Fitting an antibody Fv to a helical surface of 7,8-dihydroneopterin aldolase

A helical surface that mixes charged and aromatic side chains poses two chemical problems at once. Its charged groups need polar partners to replace the water they lose on binding, while the rings beside them need nonpolar cover. The site considered here, on 7,8-dihydroneopterin aldolase from Aeromonadales, was such a surface, and the binder was an antibody Fv. All structures and binding outcomes described here were computed, and none was measured.

Target sequence: MDKIFINGLKVSCIIGILPDERVHEQPLIMDVCMEHSLKQAGEKGDLNLSINYARVASFCLDFAKERKAFLLEELAEELCSKILQEFNPSSVTLRLSKPKAVKEALGVGIEITRCNRGR

Starting design: VH: QLQLQESGPGLVKPSETLTLTCTVSGGSIKLQTYQKVWIRQPPGKGLEWIGHIDYEGETNYNPSLKSRVTVSVDTSKNQFSLKLNSVAATDTALYYCARAFSPTQHSYVDIWGQGTLVTVSS VL: QSALTQPASVSGSPGQSITISCTGTSSDVGNLNYVSWYQQHPGKAPELMIYKVSIRSSGVSDRFSGSKSGNTASLTISGLQAEDEADYYCSSDNKNGQIVFGGGTKLTVL

In silico complex, binder last:
Amino acid sequence: MDKIFINGLKVSCIIGILPDERVHEQPLIMDVCMEHSLKQAGEKGDLNLSINYARVASFCLDFAKERKAFLLEELAEELCSKILQEFNPSSVTLRLSKPKAVKEALGVGIEITRCNRGR
Amino acid sequence: QLQLQESGPGLVKPSETLTLTCTVSGGSIKLQTYQKVWIRQPPGKGLEWIGHIDYEGETNYNPSLKSRVTVSVDTSKNQFSLKLNSVAATDTALYYCARAFSPTQHSYVDIWGQGTLVTVSS
Amino acid sequence: QSALTQPASVSGSPGQSITISCTGTSSDVGNLNYVSWYQQHPGKAPELMIYKVSIRSSGVSDRFSGSKSGNTASLTISGLQAEDEADYYCSSDNKNGQIVFGGGTKLTVL
Repeated sequence: MDKIFINGLKVSCIIGILPDERVHEQPLIMDVCMEHSLKQAGEKGDLNLSINYARVASFCLDFAKERKAFLLEELAEELCSKILQEFNPSSVTLRLSKPKAVKEALGVGIEITRCNRGR
Repeated sequence: QLQLQESGPGLVKPSETLTLTCTVSGGSIKLQTYQKVWIRQPPGKGLEWIGHIDYEGETNYNPSLKSRVTVSVDTSKNQFSLKLNSVAATDTALYYCARAFSPTQHSYVDIWGQGTLVTVSS
Repeated sequence: QSALTQPASVSGSPGQSITISCTGTSSDVGNLNYVSWYQQHPGKAPELMIYKVSIRSSGVSDRFSGSKSGNTASLTISGLQAEDEADYYCSSDNKNGQIVFGGGTKLTVL
């Protein structure tokens, strides 16, 4: 299946369960990969037959800032559900990373994949 | 929890300018997929969209009011404002500020202020 | 005169189902694929109930459902309760990105 991706989308937001995390924003890195057939958009030169990745990116930034989630799992589940609902890809894979949570790591986090119902 | 609260005068004289401010608390007005919206409701009547302003500062106004309306944003105060010039008795209404979600250029109003009554009277 | 037409009032008895219609009367409001519905109790602000025709807002009872056929959208309330007595508005964007509200429907629970 053809893919539309957003790599390394950075937001400063409240995320995590630790007392310091509830008060101070930290970097969150989001990688988004959506499955969507690109054939018709490419043949007809029509963006309306694709998915506008700039709009998806803006939505992800806003959602993370507003949600102030406790768990990455909560944020990922809800954000995937909303991407599927609002932008209607066949599937979305979302990777959420905290680059500062473990000093020795480039980042730690989770990755989930969700599909539209009946697909 | 994000909340919107209208403030401004409850009484305005005809021909003067009505200025209302919406203060946003529990969240930021600097969200890219949301519009800052003004809606009014004359007593006993329906809802009327006045106008809105998006993240980039682009405005859109009800054509019937466009010549008299200005919507603006003050991000440093987390506020946005409505100015309605040359008011008349027909501008008497309950005024709401609101937030509309518009990820794909179609919008719906997800959060409403409580509303503030503005009476236009001599 | 709104480009979205709603009946002025509807009524029903507790436990019954009722439907409120919203009809686009101008090509300017489009095909109602993105219609939303708002509930307003007396003295209170409107509250989003349904968006994108049929998606319930968070916390909204599954007794509320939305649908459309052609240029008419419908809000259906099943298992009618006294607390459902309110004004209901449909809304859609026109082709210029301007928000249009229907005239409103007063629901009375008998």

Residues are numbered sequentially along each chain, without an antibody numbering scheme, and VH and VL denote the binder's heavy and light chains. In the starting model, CDR-H1 (VH Leu31, Gln32, Thr33 and Tyr34) gathered around target Asp62 and also reached Ser58, Phe59 and Glu66. In CDR-H3, VH Arg99 formed a salt bridge with target Glu66, while VH Phe101, Pro103 and Thr104 together covered target Phe59, Glu86 and Phe87. VL Tyr51, Lys52 and Ile55 met target Gln85. A script chose the replacements, and each candidate was built from and compared with the parent sequence, meaning the best design up to that point.

1. The predicted call on VL N31D was no appreciable change in binding. This CDR-L1 position made no lasting contact with the target as either asparagine or aspartate, so the new negative charge had no evident partner. Elsewhere, VL Lys52 gained a hydrogen bond to the backbone of target Glu86, without a discernible net benefit. The replacement was not kept.

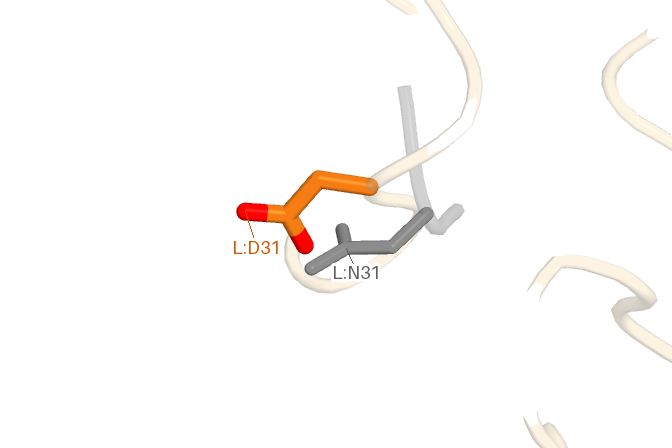
VL N31D, with the old side chain in gray and the new one in orange; target residues, blue in the close-ups, were too distant to be drawn here. Each close-up shows one of several predicted models, with close polar atoms joined by dashes; the description keeps to bonds found in a majority of the models.

2. The bottom line on VH L31V/F101L was far poorer predicted binding. In the parent sequence, VH Leu31 lay against target Asp62 and Glu66, and VH Phe101 against target Phe59 and Glu86. The candidate could not be placed reliably on the target, so its contacts were unknown. Both side chains became smaller, and the loss of an aromatic partner for target Phe59 was a plausible cost, but the two effects could not be separated. The parent sequence was retained.

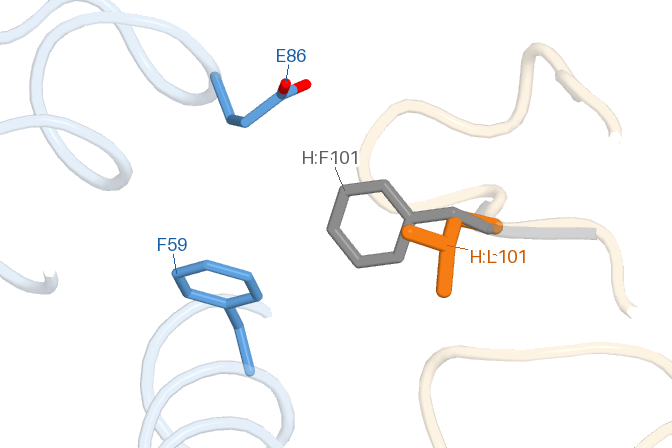
VH F101L beside target Phe59 and Glu86, with the candidate laid onto the earlier design's pose.

3. VH T33R/P103S seemed, in the prediction, to hurt binding severely. VH Thr33 had fitted against target Ser58, Phe59 and Asp62, engaging Asp62 through both side-chain and backbone hydrogen bonds, and VH Pro103 had rested on target Glu86. No trustworthy arrangement of the new complex emerged. Arginine may have been too long for the space that threonine occupied, and serine may have loosened a loop that proline had stiffened. Neither replacement was carried forward.

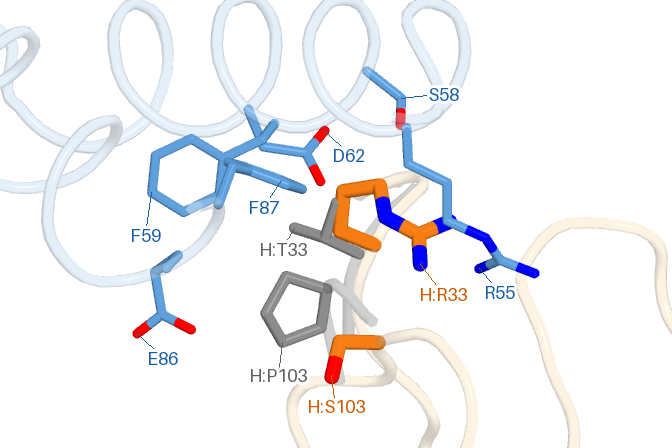
VH T33R/P103S with target Arg55, Ser58, Phe59, Asp62, Glu86 and Phe87.

4. VL K95S yielded a binder predicted to be about equivalent to the parent sequence. Neither lysine nor serine at this CDR-L3 position engaged the target consistently. The hydrogen bond between VH Tyr34 and target Glu66 disappeared from the model, which suggested that this bond contributed little. The parent sequence stayed as it was.

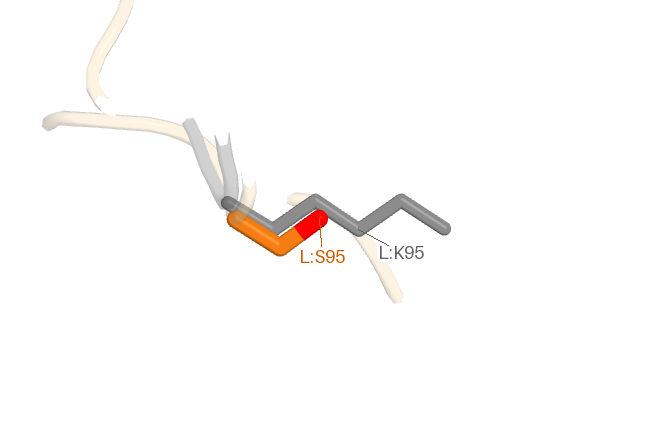
VL K95S, with no target residue near enough to be drawn.

5. For VH Y34N, the predicted call was greatly reduced binding. The tyrosine had packed against target Asp62 and hydrogen-bonded to target Glu66, whereas with asparagine the position of the whole Fv became uncertain. This single replacement isolated the importance of VH Tyr34. Asparagine can form hydrogen bonds but lacks the reach and broad face of tyrosine, so polarity alone was apparently insufficient. The replacement was discarded.

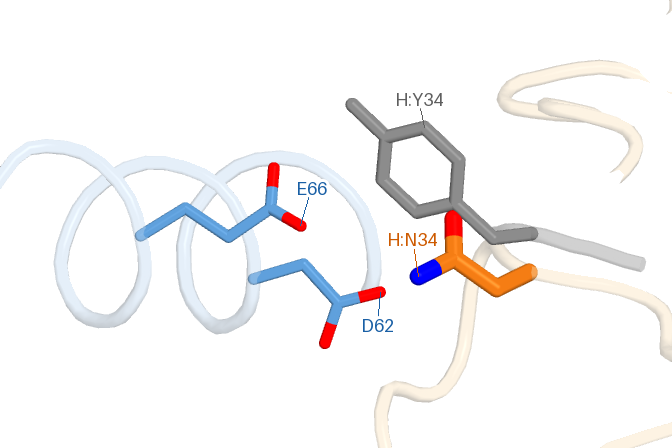
VH Y34N with target Asp62 and Glu66.

6. The result for VH T33Q/VL K52R was much poorer computed binding. The parent sequence had used VH Thr33 to hold target Asp62, and VL Lys52, in CDR-L2, to hydrogen-bond to the backbone of target Gln85. The candidate's model was too uncertain to show what took their place. Glutamine, like the arginine of candidate 3, is longer than threonine, consistent with a need for a compact residue at VH position 33. Each had come with another replacement, however, so this remained an inference. The pair was dropped.

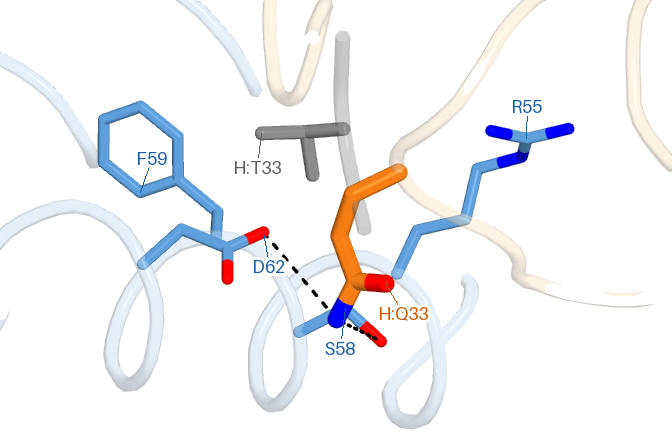
VH T33Q with target Arg55, Ser58, Phe59 and Asp62.

7. VH Y34F/Q105L appeared to do great harm to predicted binding. VH Tyr34 had contacted target Asp62 and Glu66, while VH Gln105, in CDR-H3, had only grazed target Arg55. No dependable binding geometry was found for the candidate. Phenylalanine preserved the ring and removed the hydroxyl, yet candidate 4 had lost the bond to target Glu66 without penalty, so that bond was an incomplete explanation. The hydroxyl may have had another role, or the leucine may have disturbed its own loop. The parent sequence was unchanged.

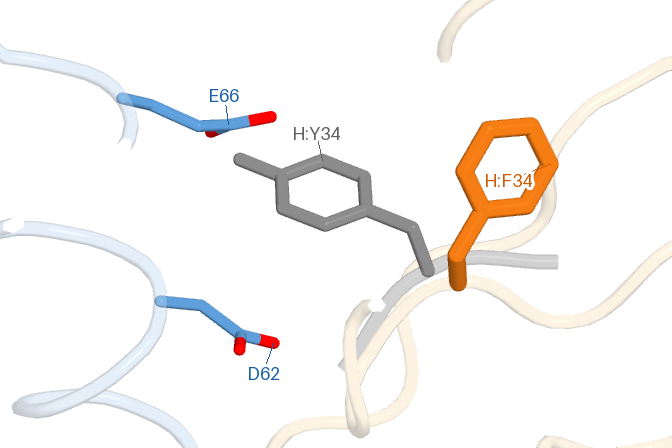
VH Y34F with target Asp62 and Glu66.

8. VH Q32R/Y108R yielded a binder predicted to hold the target more tightly. VH Tyr108, in CDR-H3, had scarcely reached target Glu86, whereas arginine formed a salt bridge with it. VH Arg32 gave up the glutamine's hydrogen bond to target Ser58, kept the packing there and the backbone hydrogen bond with Asp62, and extended onto target Leu61. The bond from VH Tyr34 to target Glu66 was again lost. Arginine plausibly suited both places, offering a charged tip to a carboxylate and an aliphatic stem to a leucine, although neither replacement was tested alone. This candidate became the parent sequence.

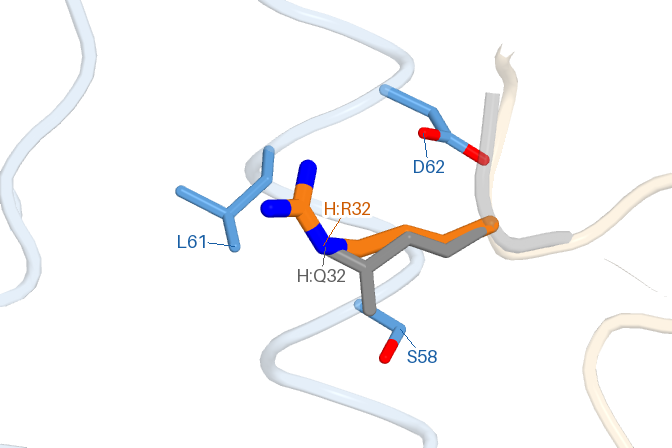
VH Q32R with target Ser58, Leu61 and Asp62.

9. The prediction for VH P103Y/VL Y51R was reduced binding. VH Pro103 had made only glancing contacts in the new parent sequence, while tyrosine packed against target Arg55 and Phe87 and hydrogen-bonded to the backbone of target Asn52. At VL framework position 51, arginine kept the hydrogen bond to target Gln85 and added a salt bridge with Glu86, but lay close to the positive charge of target Lys82. VH Thr104 also lost its packing against target Phe87. Repulsion and lost packing may have outweighed the gains, a reminder that added contacts need not improve a design. Both replacements were set aside.

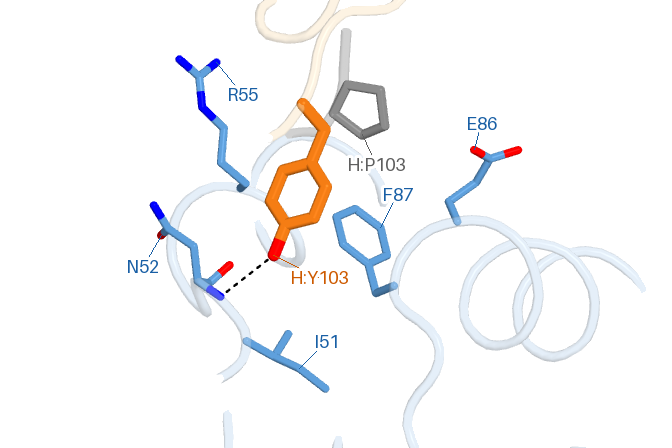
VH P103Y with target Ile51, Asn52, Arg55, Glu86 and Phe87, with the old binder laid onto the new pose.

10. The bottom line on VH T104V/R108N was poorer modelled binding. Valine, similar in shape to threonine, preserved the contact with target Phe87 and added a backbone hydrogen bond with target Arg55. VH Asn108, shorter than arginine and uncharged, lost the salt bridge to target Glu86, although VL Tyr51 picked up a hydrogen bond to that residue. The missing salt bridge was the likelier cause, but the pairing left this unproven. The parent sequence was retained.

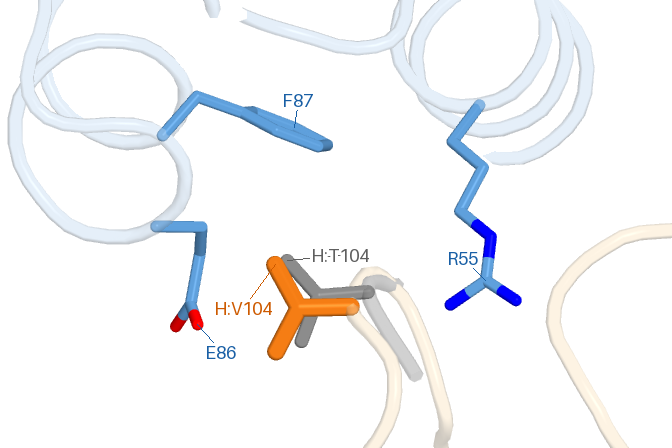
VH T104V with target Arg55, Glu86 and Phe87.

11. VH R32H/Y34G seemed to weaken computed binding drastically. VH Arg32 had lain along target Ser58 and Leu61, with a backbone hydrogen bond to Asp62, while VH Tyr34 had only brushed Asp62 in this parent sequence. The candidate found no convincing placement. Given candidate 5, removal of the tyrosine was a reasonable suspect, perhaps because it supported the shape of CDR-H1, though the histidine could also have contributed. Neither replacement was kept.

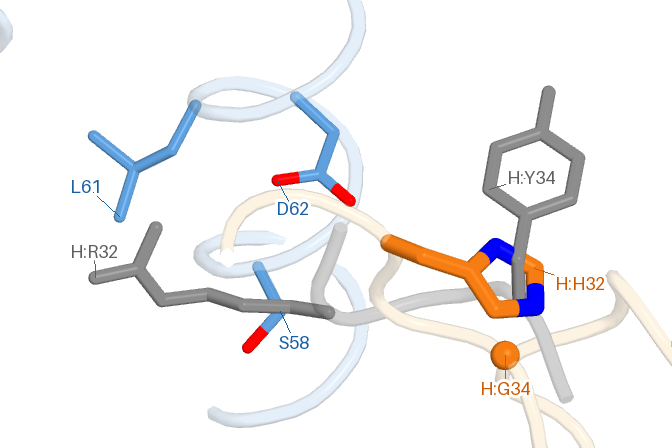
VH R32H/Y34G with target Ser58, Leu61 and Asp62.

12. VH L31W/VL V53A yielded a tighter binder in the prediction. VH Leu31 had packed against target Asp62 and Glu66, yet the larger tryptophan made only marginal contact with Asp62. VL position 53, in CDR-L2, had no stable target contact before or after. The neighbouring VH Arg32 gained packing against target Asp62, hinting at a small adjustment of the loop, but the contacts did not clearly explain the gain or assign it to either replacement. Both entered the parent sequence.

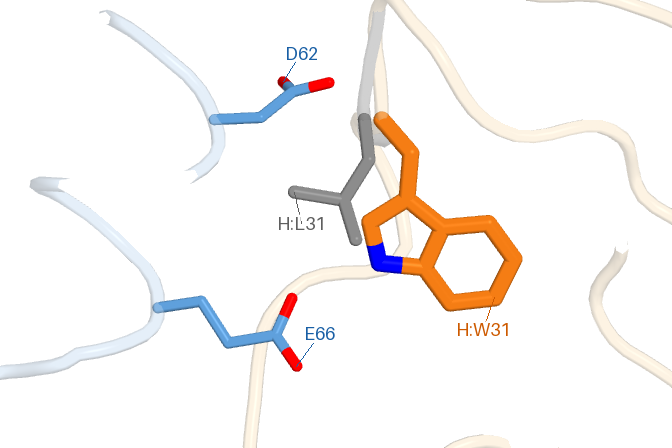
VH L31W with target Asp62 and Glu66.

13. The predicted call on VH Y34N/VL I55V was sharply reduced binding. VH Tyr34 had rested against target Asp62, and asparagine made no persistent contact in its place. In CDR-L2, shortening VL Ile55 to valine left only a light touch on target Gln85. Packing thus thinned on both chains, although VH Y34N alone had been enough to cause a large predicted loss in the starting design. The candidate was discarded.

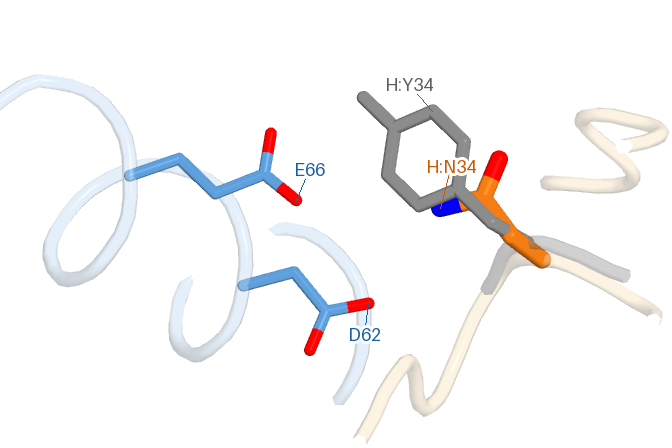
VH Y34N beside target Asp62 and Glu66.

14. The result for VH R108P was far poorer predicted binding. Proline abolished the salt bridge with target Glu86, and packing was also lost between VH Arg32 and target Asp62 and between VH Thr104 and target Phe87. New hydrogen bonds from VL Tyr51 to target Glu86 and from VL Lys52 to its backbone did not compensate. Together with candidate 10, this supported the value of VH Arg108, although proline's restricted backbone may also have distorted CDR-H3. The arginine stayed in the parent sequence.

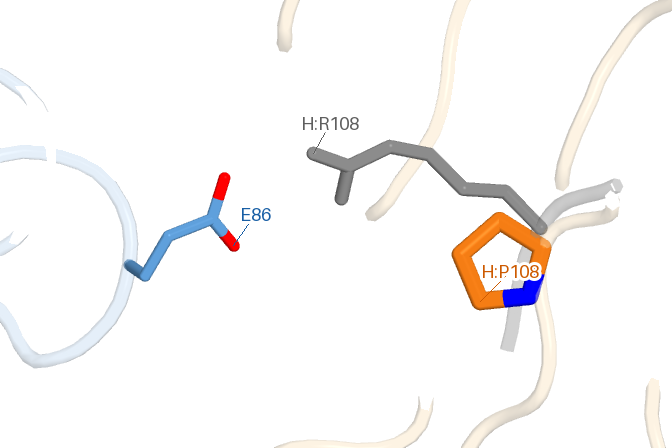
VH R108P with target Glu86.

15. VH D110E seemed to help binding in the model. The replacement kept the negative charge and lengthened this CDR-H3 side chain by one methylene group. Neither residue made sustained contact with the target, so the contacts did not explain the improvement, and an indirect effect on the loop was only a possibility. The replacement was carried forward.

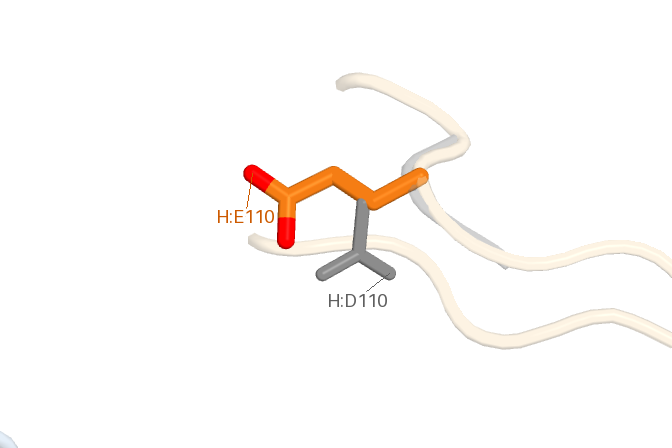
VH D110E, with no target residue close enough to be shown.

Candidate 15 was the best design overall. It carried VH L31W/Q32R/Y108R/D110E and VL V53A, its interface was modelled with confidence, and it was predicted to bind far better than the starting design.

Final design: VH: QLQLQESGPGLVKPSETLTLTCTVSGGSIKWRTYQKVWIRQPPGKGLEWIGHIDYEGETNYNPSLKSRVTVSVDTSKNQFSLKLNSVAATDTALYYCARAFSPTQHSRVEIWGQGTLVTVSS VL: QSALTQPASVSGSPGQSITISCTGTSSDVGNLNYVSWYQQHPGKAPELMIYKASIRSSGVSDRFSGSKSGNTASLTISGLQAEDEADYYCSSDNKNGQIVFGGGTKLTVL

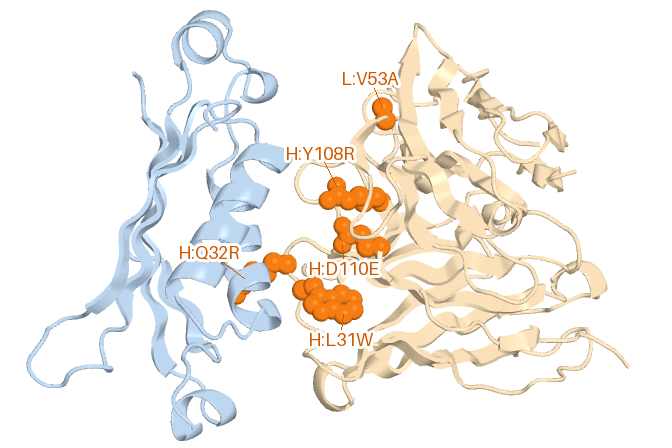
The whole final complex, with the target in pale blue, the binder in pale orange and the side chains that differ from the start as orange spheres.

The predictions favored a binder that met the target's acidic residues with complementary partners. Target Asp62 was held by CDR-H1, with a compact hydrogen-bonding threonine at VH 33, a tyrosine at VH 34 and a long arginine at VH 32 that also covered target Ser58 and Leu61. Target Glu66 and Glu86 were paired with the positive side chains of VH Arg99 and Arg108, respectively. Nonpolar cover came from the aromatic VH Phe101 on target Phe59 and from the small VH Pro103 and Thr104 on target Phe87, while VH Ser102 and Pro103 made backbone hydrogen bonds with target Arg55. VL Tyr51, Lys52 and Ile55 surrounded target Gln85 with hydrogen bonds and packing.

The predictions argued most directly against replacing VH Tyr34 or Arg108. Less certainly, because the evidence came from paired replacements, they disfavored longer side chains at VH 33, smaller ones at VH 101 and a positive charge near target Lys82. Positions with little or no target contact were still worth varying, since some replacements there were neutral and others accompanied better predicted binding.